Mutating an antibody Fv against HypA/HybF

The target was the hydrogenase nickel incorporation protein HypA/HybF from Bacteroidota.

Target sequence: MIVKCKNCLPKEGIDIPDFAIAEKSKLMALTVQSPLHSTKYIIDNFKLSHRDAKYIVTHINKIYGQCNRCKFDHLDEEYMSCPECGALNFNWKTDNGGEI

Starting Fv, numbered sequentially along each chain: VH: QVQLVESGGGVVRPGRSLRLSCAASGFTFSSYEMNWVRQAPGKGLEWVAYISYSGSSKYYRDSVKGRFTISRDDSKNTLYLQMNSLRTEDTAVYYCARDRQLDPDTLVYSGPFDVWGLGTTVTVSS VL: DIVMTQSPLSLSVTPGEPASISCRSSQSLVHGNGFGDVDWYLQKPGHSPQLLIYLVSNRVSGVPDRFSGSGSGTEYTLKISRVEAEDVGVYYCMQDSYEPPTFGQGTKLEIK

Co-folded model of the target and the binder:
Amino acid sequence: MIVKCKNCLPKEGIDIPDFAIAEKSKLMALTVQSPLHSTKYIIDNFKLSHRDAKYIVTHINKIYGQCNRCKFDHLDEEYMSCPECGALNFNWKTDNGGEI
Amino acid sequence: QVQLVESGGGVVRPGRSLRLSCAASGFTFSSYEMNWVRQAPGKGLEWVAYISYSGSSKYYRDSVKGRFTISRDDSKNTLYLQMNSLRTEDTAVYYCARDRQLDPDTLVYSGPFDVWGLGTTVTVSS
Amino acid sequence: DIVMTQSPLSLSVTPGEPASISCRSSQSLVHGNGFGDVDWYLQKPGHSPQLLIYLVSNRVSGVPDRFSGSGSGTEYTLKISRVEAEDVGVYYCMQDSYEPPTFGQGTKLEIK
């Protein structure tokens, strides 16, 4: 799927894998340890370039609903720009919270 | 020894084209992502273009997008930069640079632009 | 593009004395999830650049331990604990937290 970040290169966006729920949870957990661990996982398991993998990882949210760049905390879409700062967010839910 | 050697620089008038080559040796070229970085006379460093190890992803700085094309031929261990519609502001020494490689066993060892070539000079003047 | 501003632009140092070079970014280089990437290069006179420090504080193999990097947010520093004659050249910081990678304008280090 194509995702766009207006403050990133390329500005037309990149094509990212359609991650399964388990893969999203794995990537979030690895990113908490280190963003380099999640970068490594993407390169190894999806055969992306390191810069495409970095593009993905730098947009992964730490906490569902919270912008990865500013203090806005009402994100409600999985892939969205923050309405306050404009940053692209991969606003994934964790398995810890489960689906409600 | 890991080595990168650029060639194909020269003096050209604005609007002309040049093709730079970067010959790689001493490492598995096909396993590395590659970049071009330039340095205008008496100025600092400026990233120009990137290509992924498969060649499937290519990125350019805005000022060269649509005019420059990065490519690679892994059978020849060679990186290329095709520069079309050259402008006076493209005058610089052009370096090829090896990008970092992240793999399952060696996450931290390689930094970005860890190996640079010797540079080739491009002069665009009327 | 992120602007990296180096200070000072020129240093003249007596051999054996410390040196410090700072780099300030136009915005924080640390993403909300903790990712941040600032690297330091030395370009010796007549040579291409060489990588010294990557990911803020990691020395490249073979770089002397008198070189150290630190920083977070918008402020990053390269320190040389005891400058030697072989350390002369132009030092560049680079950020690779955001595309495109961008360099500082350089700091020329000379021996006094």
């Amino acid at each position: 799927m194509i995702v766009k970040c207006k403050n990133c290169l390329p500005k037309e966006g990149i094509d990212i894998p359609d991650f399964a729920i388990a893969e999203k949870s794995k990537l979030m957990a690895l990113t908490v340890q280190s963003p380099l661990h999640s970068t490594k996982y993407i390169i190894d398991n999806f055969k992306l370039s390191h810069r495409d993998a970095k593009y993905i990882v730098t947009h992964i949210n730490k906490i569902y609903g919270q912008c990865n760049r500013c203090k806005f905390d009402h994100l409600d879409e999985e892939y969205m720009s923050c309405p306050e700062c404009g940053a692209l967010n991969f606003n994934w839910k964790t398995d810890n919270g489960g689906e409600i | 020894q890991v080595q990168l050697v650029e060639s194909g620089g020269g003096v050209v008038r604005p609007g002309r084209s040049l093709r730079l080559s970067c010959a790689a040796s001493g490492f598995t070229f096909s396993s590395y992502e590659m970049n071009w970085v330039r340095q205008a006379p008496g100025k600092g460093l400026e990233w120009v273009a990137y290509i992924s190890y498969s060649g499937s992803s290519k990125y350019y700085r805005d000022s060269v997008k649509g005019r420059f094309t990065i490519s690679r031929d892994d059978s020849k261990n060679t990186l290329y930069l095709q520069m079309n519609s050259l402008r006076t502001e493209d005058t610089a020494v052009y370096y090829c640079a090896r990008d970092r490689q992240l793999d399952p066993d060696t996450l931290v060892y390689s930094g970005p632009f860890d190996v640079w070539g010797l540079g080739t000079t491009v002069t665009v003047s009327s | 593009d992120i602007v990296m501003t180096q200070s000072p632009l020129s240093l003249s140092v007596t051999p054996g004395e410390p040196a410090s070079i700072s780099c300030r970014s136009s915005q924080s280089l640390v993403h909300g999830n903790g990712f941040g990437d600032v690297d330091w290069y030395l370009q010796k006179p007549g040579h291409s650049p060489q990588l010294l420090i990557y990911l803020v504080s990691n020395r490249v193999s073979g770089v002397p331990d008198r070189f150290s990097g630190s920083g977070s947010g918008t402020e990053y520093t390269l320190k040389i604990s005891r400058v030697e004659a072989e350390d002369v050249g132009v030092y560049y910081c680079m950020q690779d937290s955001y595309e495109p990678p961008t360099f500082g304008q350089g700091t020329k280090l000379e021996i006094k």

Every structure and outcome here reflects a computer's prediction of the interface, and none was measured in a laboratory.

The first step was light-chain E99D. The glutamate had rested against target L9 and formed a salt bridge with target R51. The mutant was predicted to bind better and became the reference, the design on which further mutations were made and judged. Aspartate kept those contacts and added a salt bridge to target K54, so the shorter side chain may have placed its charge better between these basic residues.

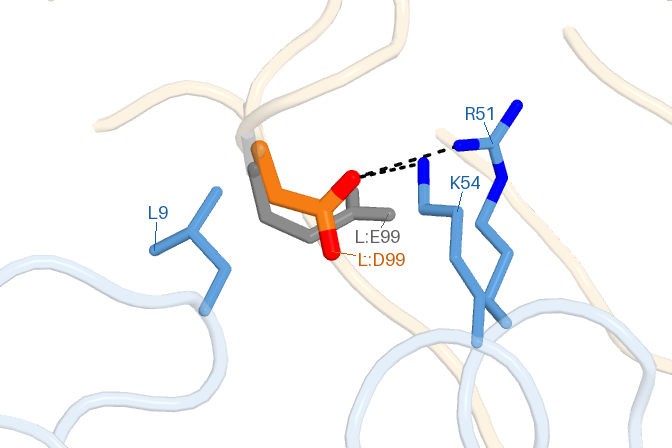
Light-chain E99D beside target L9, R51 and K54, with the old side chain in gray, the new one in orange and target residues in blue. Each close-up shows one of several predicted models, with close polar atoms joined by dashes; the discussion ignores those that don't recur across predictions.

Heavy-chain Y59F removed the hydroxyl from a tyrosine that lay against target P10 and hydrogen-bonded to target D52. Predicted binding was worse, and tyrosine stayed. The phenylalanine ring touched target L9 and P10, and light-chain D99 gained contact with target C8, but target D52 lost its hydrogen bonds to both this position and heavy-chain S57. The extra packing apparently could not make up for leaving a carboxylate without these partners.

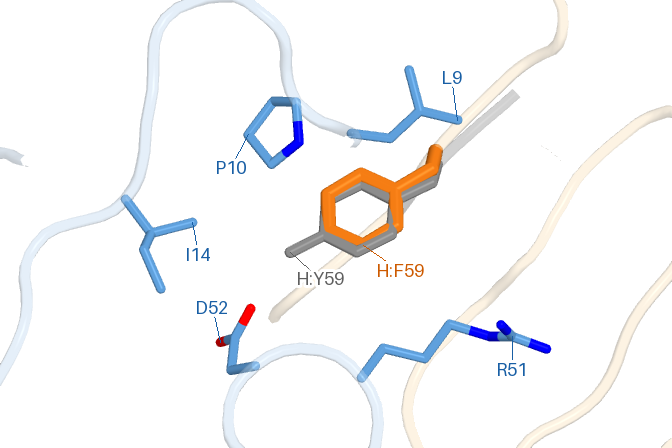
Heavy-chain Y59F with target L9, P10, I14, R51 and D52.

Next, heavy-chain S52Y replaced a serine that only grazed target S49. This design was predicted to bind far worse and was dropped. It had no reliable bound structure, but one plausible reading is that the ring did not fit. A residue that makes little contact may still have little room.

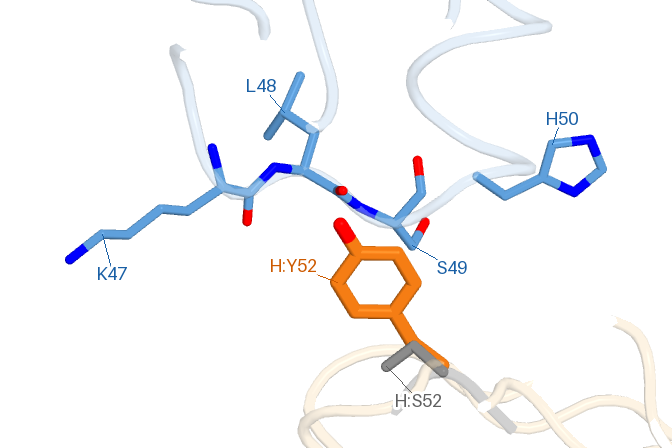
Heavy-chain S52Y laid onto the reference pose, near target K47, L48, S49 and H50.

Light-chain P101Y changed a CDR-L3 proline in marginal contact with target R51. Binding was predicted to be far worse, so proline was retained. The mutant could not be placed on the target with confidence. Added bulk or the loss of proline's backbone constraint may have disturbed the loop facing target R51 and K54.

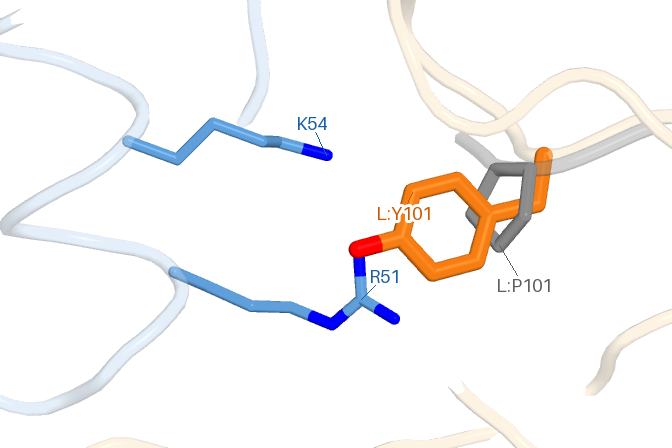
Light-chain P101Y overlaid on the reference pose, with target R51 and K54.

In CDR-L1, light-chain F35P exchanged a ring nestled against target P35, L36, K54 and T58. The prediction was for far worse binding, and the reference stood. No dependable pose emerged. Proline probably could not cover the same surface, and it may also have bent the loop.

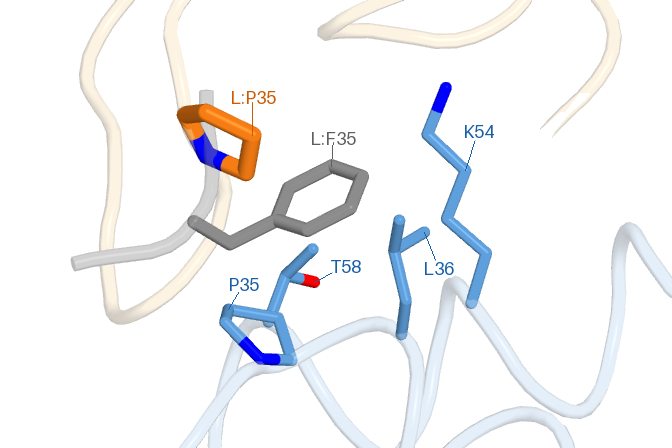
Light-chain F35P among target P35, L36, K54 and T58.

Light-chain D96Q put a neutral amide in place of an aspartate that formed salt bridges with target R51 and K54, while its backbone hydrogen-bonded to that lysine. The mutant was predicted to bind worse and was set aside. Its contacts were uncertain, but glutamine cannot form salt bridges, which suggests that this basic patch needed the negative charge.

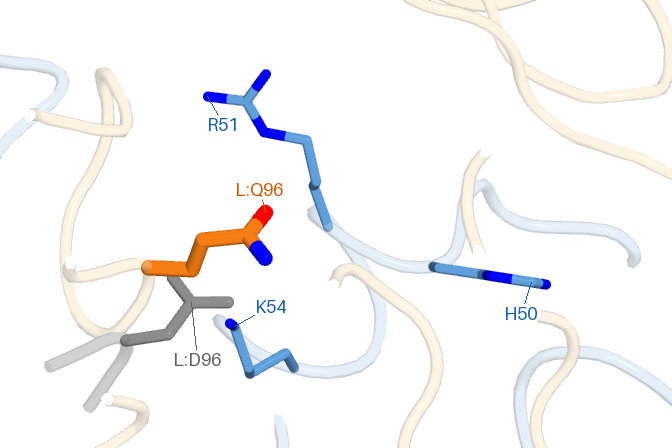
Light-chain D96Q with target H50, R51 and K54.

Heavy-chain Y50I replaced a tyrosine that hydrogen-bonded to target S49 and leaned on target R51. With isoleucine, the Fv was predicted to bind far worse, and the mutation was discarded. There was no trustworthy pose to inspect. A short, branched hydrocarbon offers neither a hydroxyl nor a flat face for arginine, and either loss could have mattered.

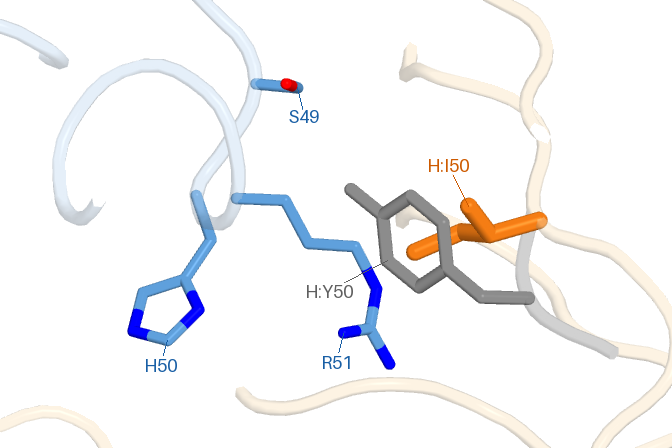
Heavy-chain Y50I next to target S49, H50 and R51.

Light-chain D99Y revisited the aspartate that touched target L9 and paired with target R51 and K54. Predicted binding was worse, so aspartate remained. Although the new arrangement was unresolved, the order of aspartate above both glutamate and tyrosine was consistent with a site suited to a small acid.

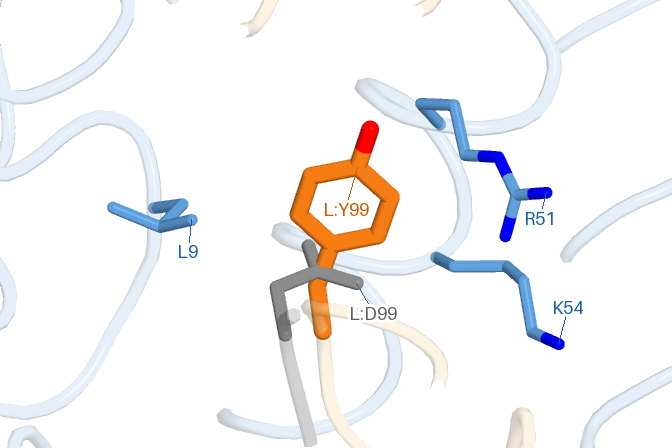
Light-chain D99Y with target L9, R51 and K54.

At the adjacent position, light-chain Y98D replaced a tyrosine that just brushed target R69. This mutant was predicted to bind far better and became the reference, carrying light-chain E99D with it. The new aspartate formed a salt bridge with target R69, which also gained a hydrogen bond to the light-chain S28 backbone and packing with light-chain H31. Elsewhere, heavy-chain Y59 reached target L9, while light-chain D99 lost its bridge to target R51. In this background, the acid may have helped settle target R69 against CDR-L1.

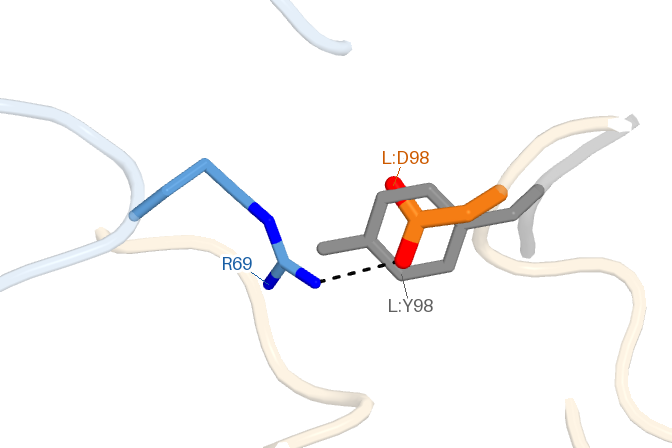
Light-chain Y98D and target R69.

Light-chain H31D altered a histidine that lay against target T58 and R69 and hydrogen-bonded to the threonine's backbone. The design was predicted to bind worse and was not kept. Aspartate scarcely reached target R69, and backbone hydrogen bonds disappeared from light-chain S28 to target R69 and from light-chain G32 and N33 to target N68, despite some new heavy-chain contacts. Histidine seemed to hold the loop against the target in a way that complementary charge alone could not.

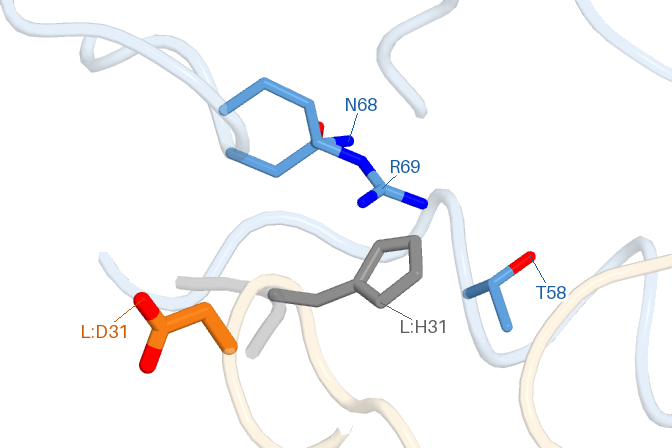
Light-chain H31D near target T58, N68 and R69.

Light-chain G36V added a side chain where glycine had made no consistent contact with the target. Binding was predicted to be better, and the mutation joined the reference. Valine made no lasting contact either. Heavy-chain L107 gained packing with target H37 and K40, while light-chain L55 drew away from target L36. An indirect effect on loop shape was possible, but local contacts did not explain the gain.

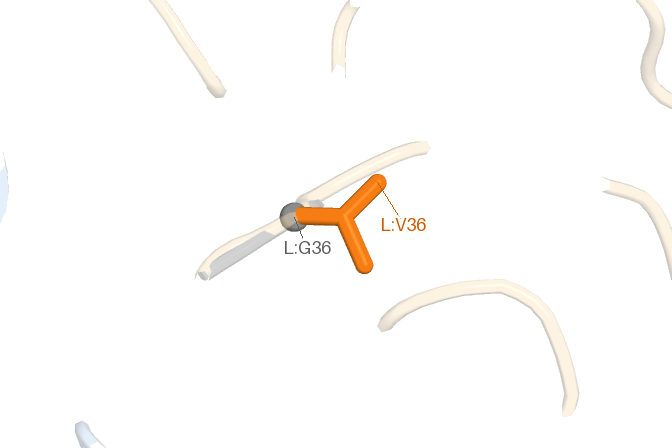
Light-chain G36V, with no target residue close enough to be drawn.

Light-chain F35Y added a hydroxyl to the ring that now sat against target P35, K54 and T58. Predicted binding was about the same, and phenylalanine stayed. Tyrosine touched the same residues, suggesting that the ring did the work and the hydroxyl was merely tolerated.

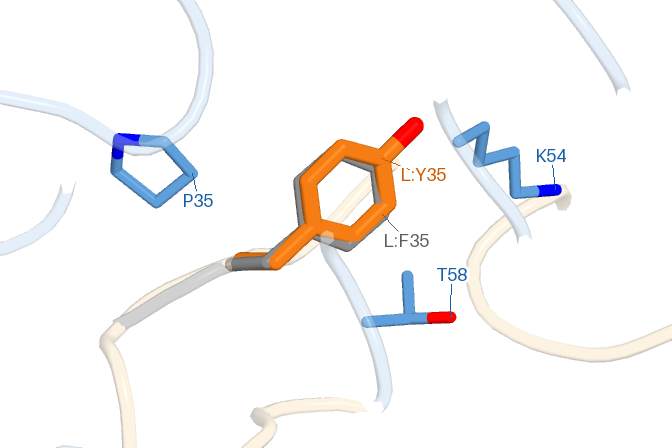
Light-chain F35Y against target P35, K54 and T58.

Light-chain D98Y restored the original tyrosine in place of the aspartate paired with target R69. The mutant was predicted to bind about as well as the reference, which kept aspartate. Tyrosine now packed against the arginine, which lost its hydrogen bond to light-chain S28 and its packing with light-chain H31. Light-chain N33 and L55 gained packing with target N68 and L36, respectively. The same exchange had mattered greatly before light-chain G36V, so valine may have made the salt bridge dispensable. A mutation's value can depend on its background.

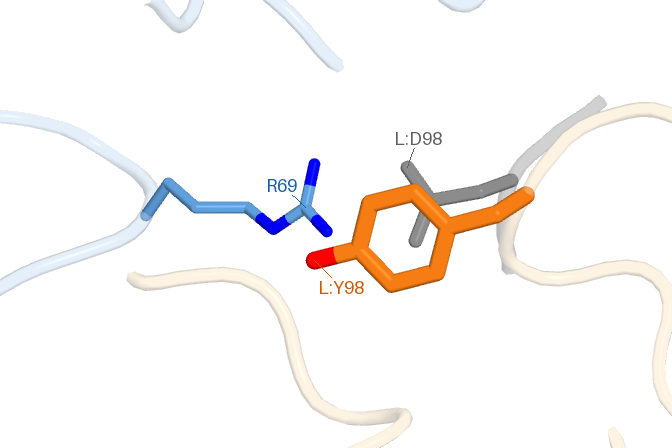
Light-chain D98Y beside target R69.

Light-chain F35V put a small branched side chain in place of the ring contacting target P35, K54 and T58. Far worse binding was predicted, leaving the reference unchanged. Valine still touched target P35 and T58 but no longer K54, which picked up a salt bridge with light-chain D37. Together with proline and tyrosine, this result suggested that the site needed an aromatic ring broad enough to reach the lysine.

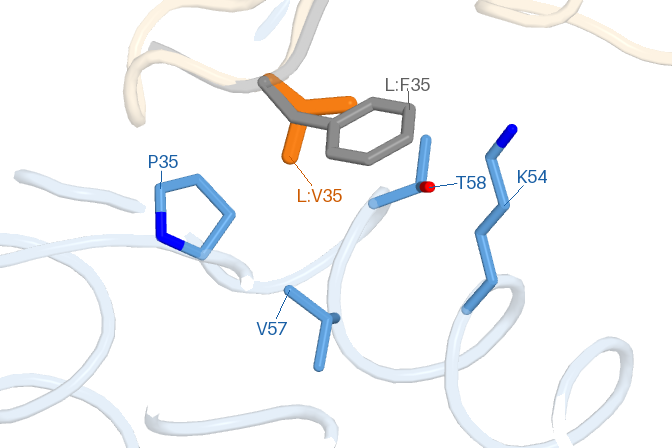
Light-chain F35V with target P35, K54, V57 and T58.

In CDR-H3, heavy-chain Y109T shortened a residue that lay against target L36, T39 and H50. Predicted binding hardly changed, and tyrosine was retained. Threonine made no persistent target contact, and heavy-chain E33 lost its hydrogen bond to the target H50 side chain. These contacts apparently contributed less than the structure suggested.

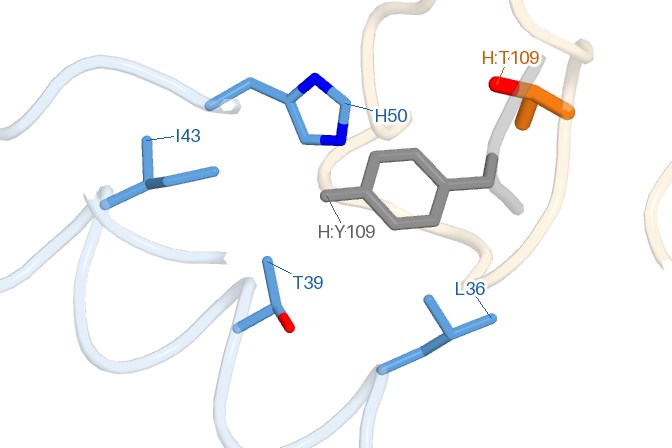
Heavy-chain Y109T near target L36, T39, I43 and H50.

Light-chain L55V trimmed a leucine that only skimmed target L36. The design was predicted to bind about equally well and was not carried forward. Valine had no regular contact with the target, while heavy-chain Y59 gained packing with target R51 and heavy-chain Y109 a hydrogen bond to target H50. The mutated position was probably too peripheral to matter much.

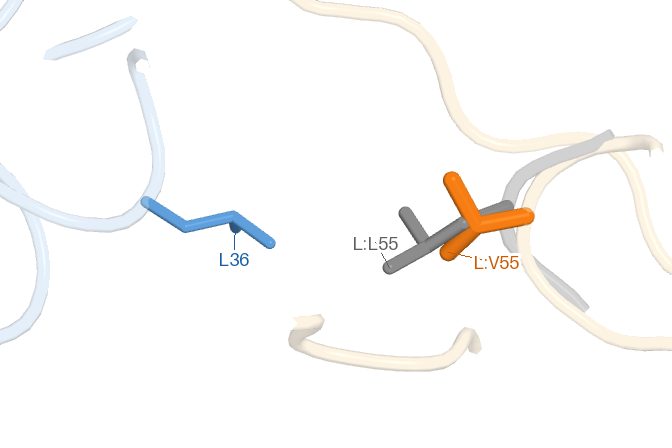
Light-chain L55V and target L36.

Heavy-chain D99E lengthened an aspartate that touched target H50 and formed a salt bridge with target R51. Binding was predicted to be much the same, so the reference stood. Glutamate kept the bridge, although both it and heavy-chain R100 lost contact with target H50. Keeping the charge seemed to matter more than the exact length.

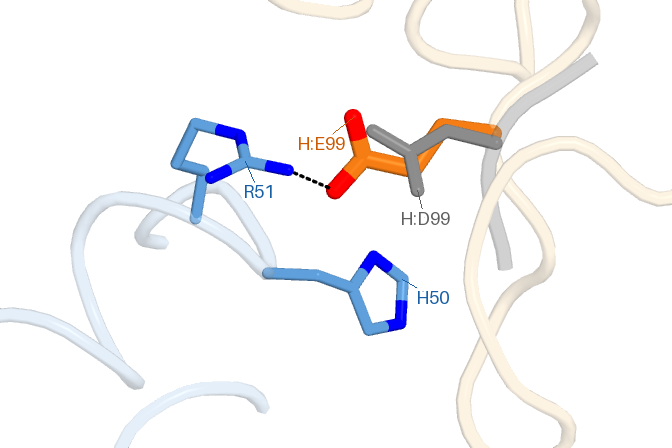
Heavy-chain D99E with target H50 and R51.

The best design overall carried light-chain G36V/Y98D/E99D and an unchanged heavy chain. It was predicted to bind far better than the starting Fv, with a confidently modelled interface.

Final design: VH: QVQLVESGGGVVRPGRSLRLSCAASGFTFSSYEMNWVRQAPGKGLEWVAYISYSGSSKYYRDSVKGRFTISRDDSKNTLYLQMNSLRTEDTAVYYCARDRQLDPDTLVYSGPFDVWGLGTTVTVSS VL: DIVMTQSPLSLSVTPGEPASISCRSSQSLVHGNGFVDVDWYLQKPGHSPQLLIYLVSNRVSGVPDRFSGSGSGTEYTLKISRVEAEDVGVYYCMQDSDDPPTFGQGTKLEIK

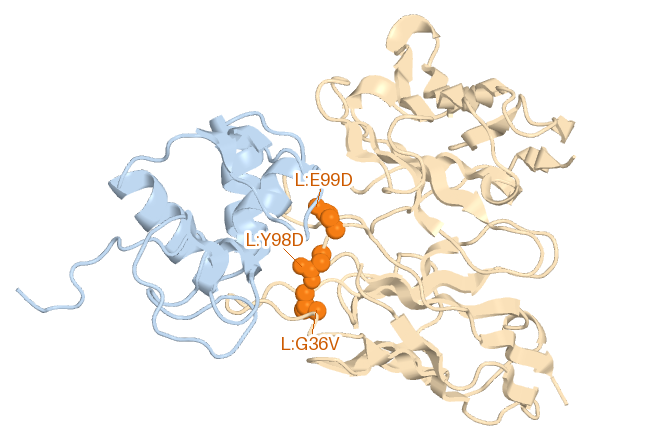
The whole final complex, with the target in pale blue, the binder in pale orange and the side chains of light-chain G36V/Y98D/E99D as orange spheres.

The predictions favored a binder that met target R51 and K54 with acids: aspartate at light-chain 96 and either aspartate or glutamate at heavy-chain 99. Aspartate was also preferred at light-chain 99, although in the final model it lay against target C8 and L9 and hydrogen-bonded to the leucine's backbone, without its earlier salt bridges. Valine was favored over glycine at light-chain 36. Aspartate at light-chain 98 suited target R69, but tyrosine served about as well once that valine was present.

Around these charges, the predictions favored rings: phenylalanine or tyrosine at light-chain 35 against target P35, K54 and T58, histidine at light-chain 31 against target T58 and R69, and tyrosines at heavy-chain 50 and 59 hydrogen-bonding to target S49 and D52. Heavy-chain 109 and light-chain 55 tolerated smaller residues. The changes to avoid, by these predictions, were removing the favored rings or the heavy-chain Y59 hydroxyl, neutralizing light-chain D96, and putting a bulky tyrosine at heavy-chain 52 or light-chain 99 or 101.